The binder, a nanobody, covered a stretch of bacterial peptide deformylase where loops and helices brought hydrophobic side chains together with charged groups and exposed backbone. All structures and binding effects described here were computed rather than measured, and may be mistaken.

Target sequence: MSILKILLYPDNRLRNKAEYVNSIDNNTQIIINNLLDTLYYNKGIGLSATQVNIHKKIIVLNIEKEIILINPELIYKSNEKIDYIKEGCLSIPNIFYSVPRYKTIKIKALDRNGNKLIINSKNNYLLSICIQHEIDHLNGKLFIDYLSELKKSIIFRKINKYIKINDINK

Starting nanobody: DVQLQESGGGLVQAGGSLRLSCAASGSFSDFTTVGWWRQAPGKEREFVARISGQFYFDLADSVKGRFTISIDSAENTLALQMNRLKPEDTAVYYCFAKLRREYWGQGTQVTVSS

The two are predicted to dock like this:
């Protein structure tokens, strides 16, 4: 199945930490392709494997171009942060809030072929925010974790209403 | 595939305004990123403005406070409102859309005279 089920908040599997990818093999390529198909189907800009219950350090992005990140590691973060740009998440539908993110980052990772990849976000603030958002997913962290308990309770009720409307099996 | 067509370019005096529009053969809601890029003579194509994930409105530092990007869902058009134009804004402006593939328009010329 090329379109994977996206876990919805408050599913506890979203809190599972991803494991390091030790080898990039045919199964890894199948996972990447399924993540990309799932991302495109949902018209998203980023998706982490943990969001589809695959506990591997794999991120797919589609902002200006398609980017695959395996074992991403933050190696630089700016002193400045951005806190005015709203984020959304495929696992938290129709919810949008701004949270503090580093303005500029550098990461190292592997591409889908196992080649070393270094990304400097520079003035691409959306890329910076999205990479940080997706790395958080790999650590079981959601962007709403930065919000007050009151806002989180409101979000919880909105998502439960969403789930009820779609009549998802109990 | 998707075809993009820009309109609204032309000649304008410095300090003036122009509104660029882009029509698409498909819905702009089908793309993860839509936007505007420009290319001045002898220069590389550069980012101007984009909308990603329906929410993130990003503008190049050189046009912040002067340009506004928007989508008219009813008309299915991507617009770039350009205010307080400068001669440095003179370029061919390209409509851009991306899901898996990148789609580019043919471009529309904007010329800002002093």
């Amino acid at each position: 199945m090329s379109i994977l089920k996206i876990l919805l908040y408050p599913d506890n599997r979203l809190r599972n930490k991803a494991e390091y990818v030790n080898s990039i093999d045919n199964n890894t390529q199948i996972i990447i392709n399924n993540l990309l198909d799932t991302l495109y189907y949902n018209k998203g800009i980023g998706l982490s494997a943990t969001q589809v219950n695959i506990h591997k350090k794999i991120i797919v992005l589609n902002i200006e171009k398609e980017i695959i990140l395996i074992n991403p590691e933050l190696i630089y973060k700016s002193n400045e942060k951005i806190d005015y740009i709203k984020e959304g998440c495929l696992s938290i539908p129709n919810i949008f809030y701004s949270v503090p993110r580093y303005k500029t980052i550098k990461i190292k990772a592997l591409d889908r072929n196992g080649n070393k990849l270094i990304i400097n976000s520079k003035n691409n603030y959306l890329l910076s925010i999205c990479i940080q958002h997706e790395i958080d997913h790999l650590n079981g962290k959601l962007f709403i974790d930065y919000l007050s308990e009151l806002k989180k309770s409101i979000i919880f009720r909105k998502i439960n209403k969403y789930i009820k409307i779609n009549d998802i099996n109990k | 595939d998707v075809q993009l067509q820009e309109s609204g370019g032309g000649l304008v005096q410095a300090g003036g305004s122009l509104r660029l529009s882009c029509a698409a053969s498909g819905s702009f809601s089908d793309f993860t990123t839509v936007g505007w890029w420009r290319q001045a003579p002898g220069k590389e194509r550069e980012f101007v403005a984009r909308i990603s994930g329906q929410f993130y409105f990003d503008l190049a530092d050189s046009v912040k406070g002067r340009f506004t990007i928007s989508i008219d869902s009813a008309e299915n058009t991507l617009a770039l409102q350009m205010n307080r134009l400068k001669p440095e804004d003179t370029a061919v402006y390209y409509c851009f859309a991306k899901l898996r593939r990148e789609y580019w328009g043919q471009g529309t010329q904007v010329t800002v005279s002093s």

Residues were numbered sequentially along each chain, without an antibody numbering scheme. In the starting model, the binder's first loop (CDR1) met target Lys43, Asn62 and Ile63. Its second (CDR2) reached target Glu64, Ile85, Phe96, Asn124 and Leu126, and its third (CDR3) engaged target Asp37, Tyr40, Asn62, Glu64 and Lys65. Each candidate was made by editing the best design so far, the incumbent, and was compared with it.

The first edit, glycine 53 to glutamine in CDR2, gave a better predicted binder, which became the incumbent. The glycine had only grazed target Ile45, whereas the glutamine rested against target Lys43. Next door, binder Gln54 gained contact with target Gly44 and hydrogen bonds to the backbone of Ile45 and Gly46, while binder Tyr56 left target Ile85. The benefit may therefore have come partly from repositioning the loop.

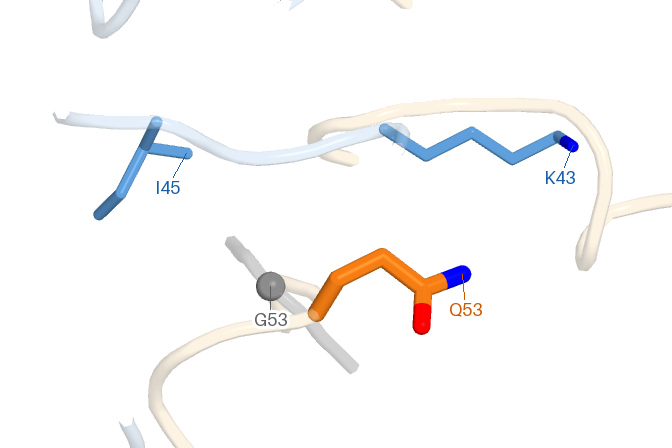
Glycine 53 to glutamine, with the old residue in gray, the new one in orange, and target Lys43 and Ile45 in blue. The close-ups each come from a single predicted structure, whose polar contacts are dashed; only those that persist from model to model count as bonds in the text.

The candidate carrying aspartate 58 to serine in CDR2 ranked lower. The aspartate had lain at the fringe of target Ile85, Tyr125 and Leu126, and the serine settled against Ile85. Binder Asp61 gained a salt bridge to target Lys103 and binder Lys98 reached target Ile63, but binder Gln54 lost contact with target Gly44. These mixed changes did not clearly explain the result.

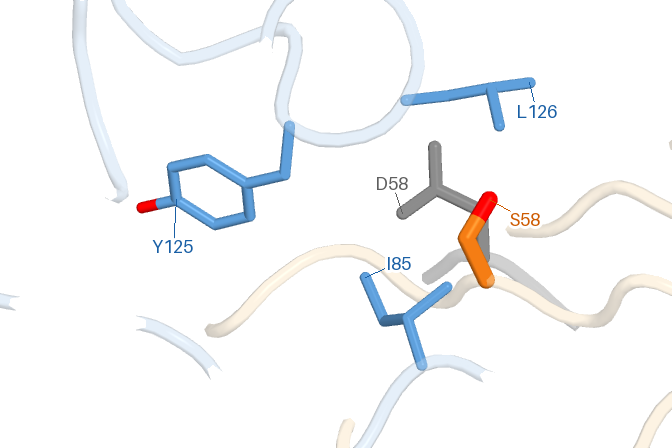
Aspartate 58 to serine, beside target Ile85, Tyr125 and Leu126.

A pair of edits, threonine 32 to tryptophan in CDR1 and aspartate 58 to tryptophan in CDR2, was computed to be highly unfavorable. The threonine had fitted against target Lys43, Gly44 and Ile45, while the aspartate was peripheral. With both tryptophans present, the binder could not be placed reliably. Crowding by the large indole rings was plausible, but neither edit could be blamed alone.

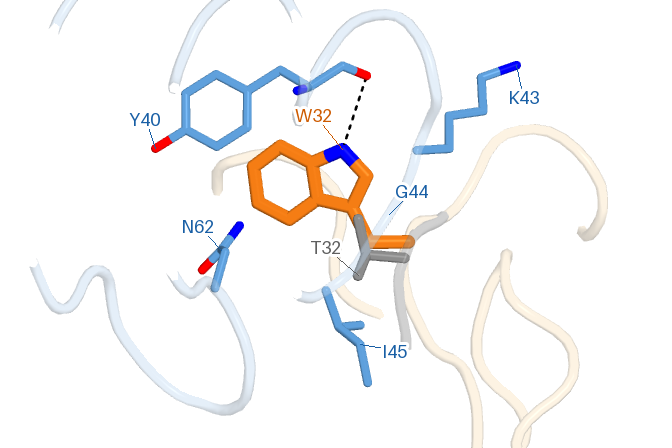
Threonine 32 to tryptophan, with target Tyr40, Lys43, Gly44, Ile45 and Asn62.

Changing glutamine 54 to alanine in CDR2 was expected to reduce affinity. The glutamine had contacted target Gly44, Ile45 and Leu90, hydrogen-bonded to the backbone of Ile45 and Gly46, and shared a backbone-to-backbone bond with Gly88. Alanine kept no stable contact, and the binder shifted. New interactions, including a salt bridge from binder Asp30 to target Lys43, apparently could not replace an amide that reached the target's main chain.

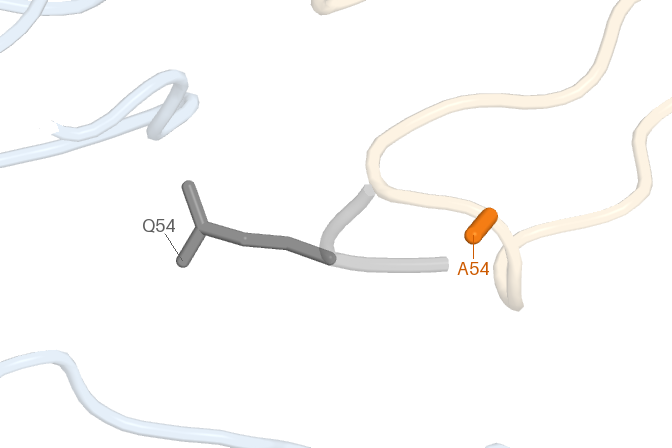
Glutamine 54 to alanine, with the earlier binder laid onto the new pose and no target residue near enough to draw.

Serine 52 to leucine, also in CDR2, left the ranking about level, and the incumbent was retained. The leucine kept the serine's contact with target Ile45 and added Leu126. However, the binder moved: its Arg50 lost target Asn124 and Leu126, and its Gln53 traded target Lys43 for Gly44 and Ile45. The added hydrophobic contact may have been offset by what it displaced.

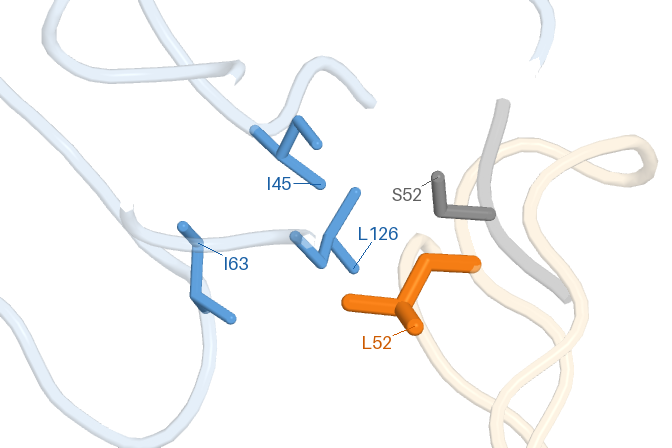
Serine 52 to leucine, near target Ile45, Ile63 and Leu126.

Threonine 33 to phenylalanine in CDR1 was computed to be roughly neutral and was not kept. Where the threonine had merely brushed target Ile45, the ring lay against Ile45, Ile63 and Leu126. Binder Lys64 also gained a hydrogen bond to target Tyr84, while binder Thr32 lost target Gly44. The hydrophobic patch thus accommodated an aromatic group without any clear predicted benefit.

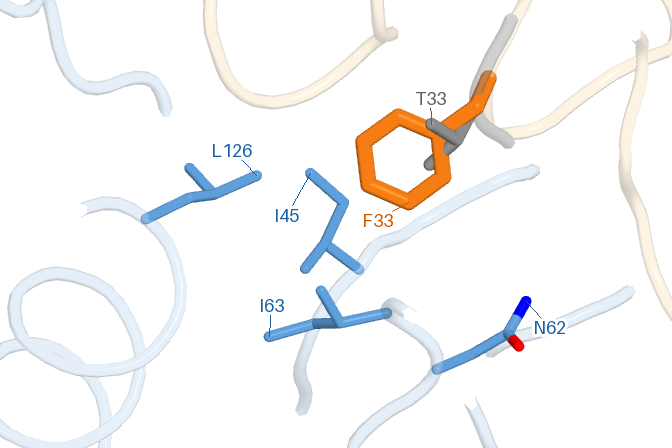
Threonine 33 to phenylalanine, among target Ile45, Asn62, Ile63 and Leu126.

Threonine 32 to valine produced a poorer predicted binder. The valine remained against target Lys43 and Ile45 but lacked the threonine's contact with Gly44. Because the two side chains are similar in size, the result suggested that a methyl group suited this spot beside the target loop less well than a hydroxyl did.

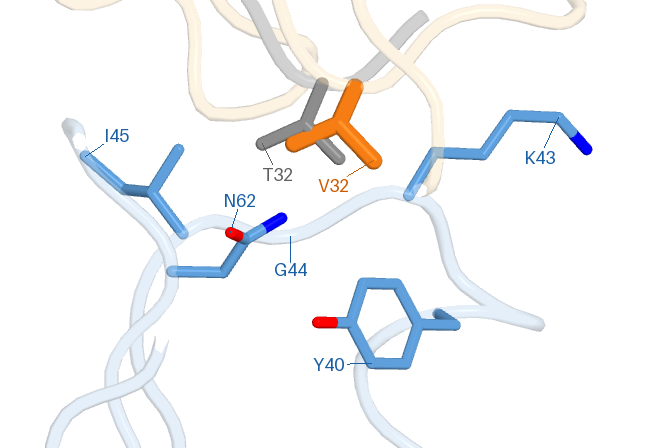
Threonine 32 to valine, with target Tyr40, Lys43, Gly44, Ile45 and Asn62.

With serine 52 to aspartate, the candidate ranked below the incumbent. The aspartate gave up target Ile45 and scarcely reached Leu126. Binder Arg50 lost its salt bridge to target Glu64 and its hydrogen bond to Asn124, and binder Asp61 lost its bond to target Tyr125. A carboxylate was probably ill suited to these hydrophobic neighbors and may have disturbed the nearby arginine.

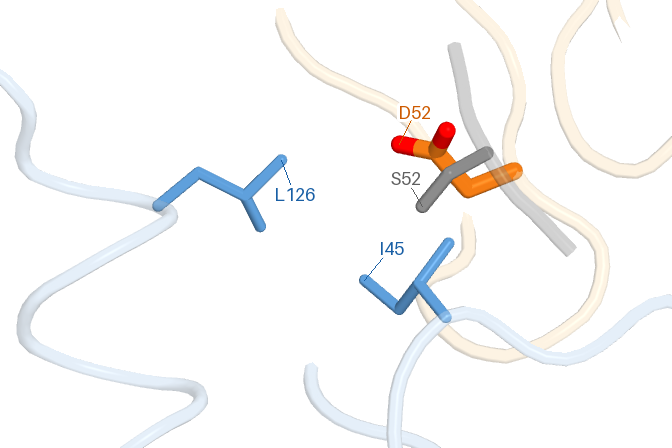
Serine 52 to aspartate, near target Ile45 and Leu126.

In CDR3, leucine 99 to proline was expected to reduce affinity sharply. The leucine had leaned on target Tyr40 while its backbone hydrogen-bonded to target Asn62. After the edit, no dependable arrangement of the complex emerged. Proline lacks a backbone amide hydrogen and restricts loop geometry, so it may have compromised both interactions at once.

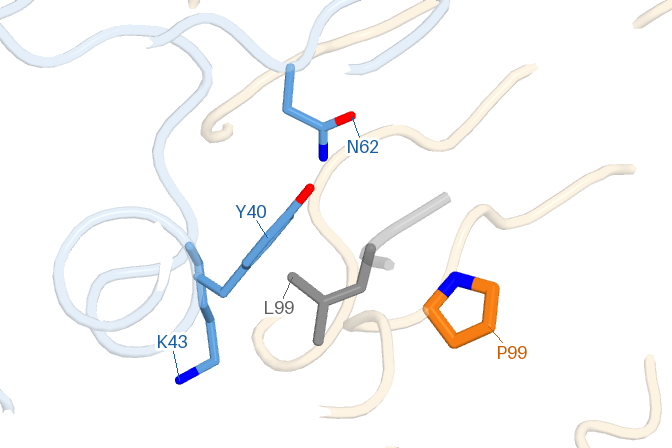
Leucine 99 to proline, with target Tyr40, Lys43 and Asn62.

Arginine 50 to glutamine in CDR2 was computed to be unfavorable. The arginine had formed a salt bridge with target Glu64, hydrogen-bonded to Asn124 and lain along Leu126. The shorter, neutral glutamine retained only a glancing contact with Leu126, suggesting that polarity alone could not substitute for reach and positive charge.

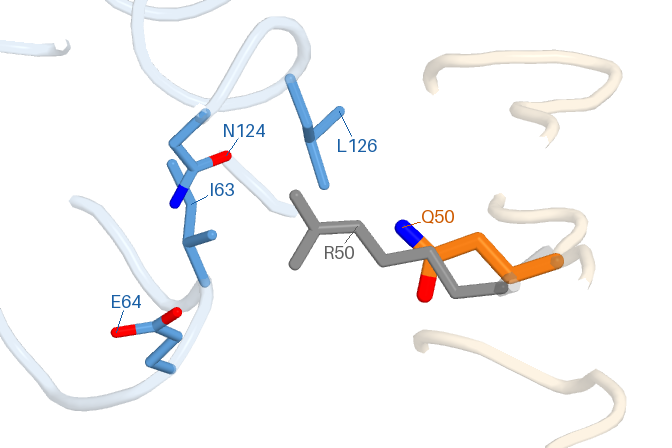
Arginine 50 to glutamine, beside target Ile63, Glu64, Asn124 and Leu126.

At the same position, arginine 50 to tyrosine gave a poorer predicted binder. The ring preserved contact with target Leu126 but made neither polar interaction with Glu64 and Asn124, and binder Ser52 came away from target Ile45. Taken together, the two replacements pointed to the charged guanidinium group as the likely source of the arginine's value.

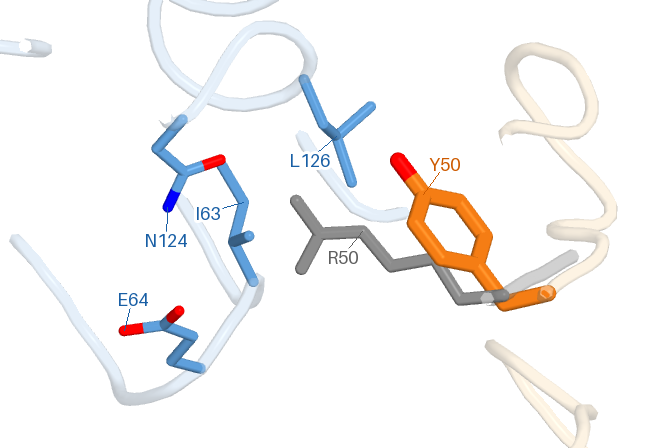
Arginine 50 to tyrosine, beside target Ile63, Glu64, Asn124 and Leu126.

The candidate with threonine 32 to glutamate ranked far lower. The threonine's contacts with target Lys43, Gly44 and Ile45 gave way to a model too uncertain to interpret. Although a glutamate can pair with a lysine, its length and the cost of burying its charge may have outweighed any such attraction here.

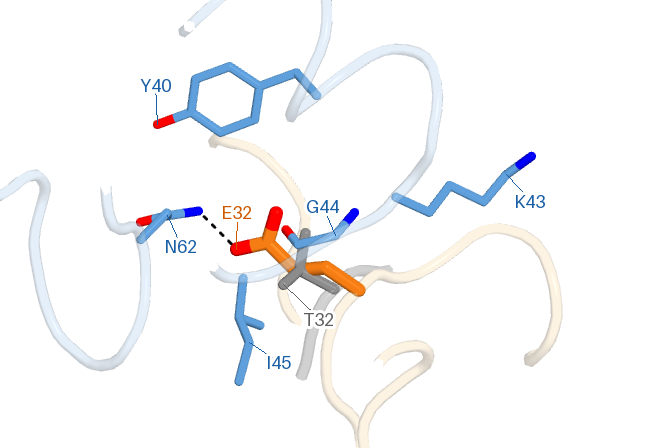
Threonine 32 to glutamate, with target Tyr40, Lys43, Gly44, Ile45 and Asn62.

Two CDR2 edits, serine 52 to threonine and tyrosine 56 to glycine, together gave a far better predicted binder, and both were carried forward. Binder position 52 still touched target Ile45, and position 56 still only skirted target Lys86, so the contacts did not explain the gain. The threonine's extra methyl may have improved the fit, or the glycine may have let the loop turn more easily. Neither edit was tested alone.

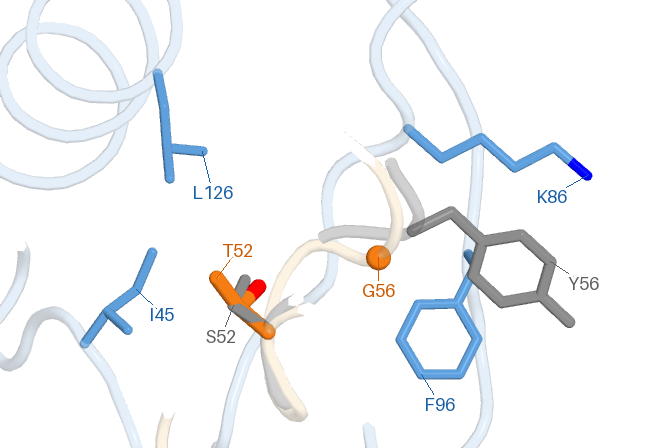
Tyrosine 56 to glycine and serine 52 to threonine, with target Ile45, Lys86, Phe96 and Leu126.

On this new incumbent, threonine 32 to alanine was expected to enhance affinity and was adopted. Of the threonine's partners, target Lys43, Gly44 and Ile45, the alanine kept only Lys43. In CDR3, however, binder Lys98 gained contact with target Glu64, and binder Leu99 with target Lys43. A smaller residue may have allowed that loop to settle closer, consistent with the poorer showing of the larger replacements at position 32.

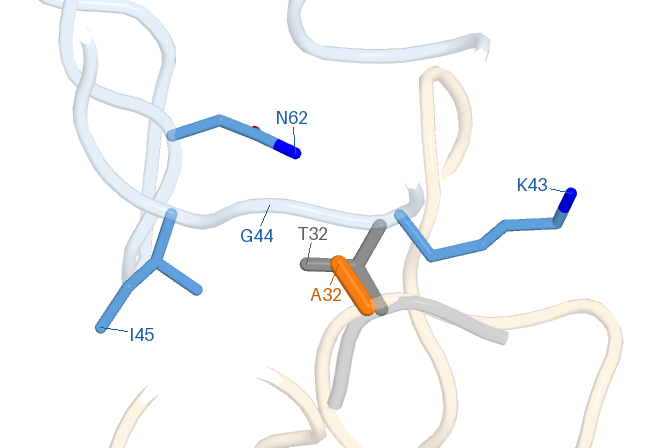
Threonine 32 to alanine, with target Lys43, Gly44, Ile45 and Asn62.

Phenylalanine 57 to proline in CDR2 made little difference to predicted binding, and the incumbent stood. Both residues made only marginal contact with target Ile85, although binder Gly56 gained a backbone-to-backbone hydrogen bond with target Lys86. The phenyl ring appeared to contribute little to the interface.

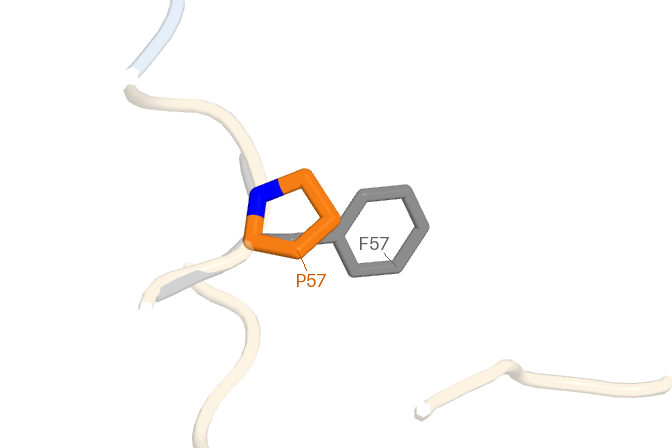
Phenylalanine 57 to proline, with no target residue near enough to draw.

Glutamine 53 to methionine ranked about even with the incumbent and was not adopted. The glutamine had rested on target Lys43, whereas the methionine only grazed Lys43 and Phe96. Binder Gln54 gained contact with target Leu90, while binder Lys98 lost target Glu64. This suggested that the amide at position 53 was not itself essential.

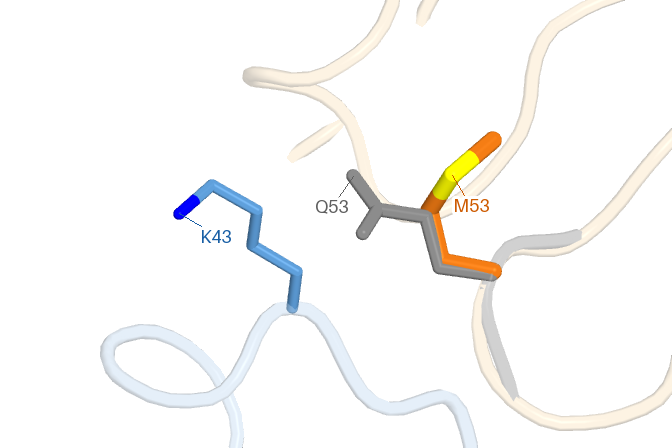
Glutamine 53 to methionine, beside target Lys43.

The best design overall combined threonine 32 to alanine, serine 52 to threonine, glycine 53 to glutamine and tyrosine 56 to glycine. It ranked far higher than the starting nanobody, and its interface was predicted with confidence.

Final nanobody: DVQLQESGGGLVQAGGSLRLSCAASGSFSDFATVGWWRQAPGKEREFVARITQQFGFDLADSVKGRFTISIDSAENTLALQMNRLKPEDTAVYYCFAKLRREYWGQGTQVTVSS

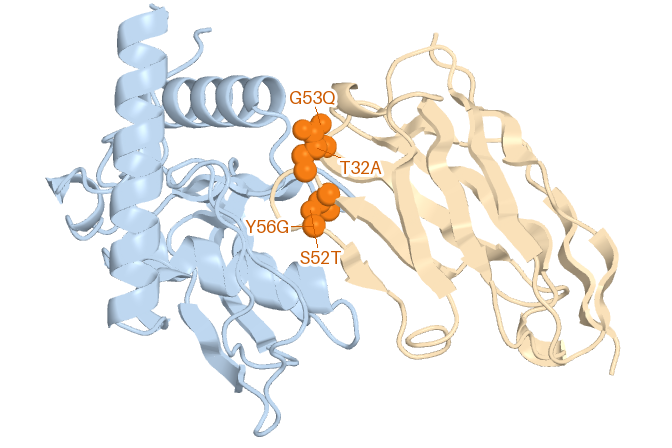
The whole final complex, with the target in pale blue, the binder in pale orange and the side chains that differ from the start as orange spheres.

Against this target, the predictions favored a CDR2 that joined polar anchors to hydrophobic contact. They preferred a long, positive side chain at binder position 50, where arginine linked target Glu64 and Asn124, and an amide at position 54, where glutamine bonded to the backbone of target Ile45 and Gly46. Binder Phe55, never edited, lay among target Ile45, Glu87, Leu126, Ile129, Cys130 and His133. Around these anchors, the favored binder residues were threonine at 52 together with glycine at 56, and glutamine or methionine at 53.

Elsewhere, the predictions favored a small residue at binder position 32, beside target Lys43, and leucine at 99, against target Tyr40 with its backbone bonded to Asn62. Unedited residues completed the modelled interface: binder Lys98 and Arg100 paired with target Asn62 and Asp37, and the binder's framework residues Trp37, Asp61 and Lys64 met target Glu64, Tyr125 and Tyr84, respectively. The predictions disfavored larger or acidic replacements at binder position 32, aspartate at 52, serine at 58, proline at 99, and removal of either polar anchor. Added hydrophobic bulk at 33 or 52 was tolerated but brought no computed advantage.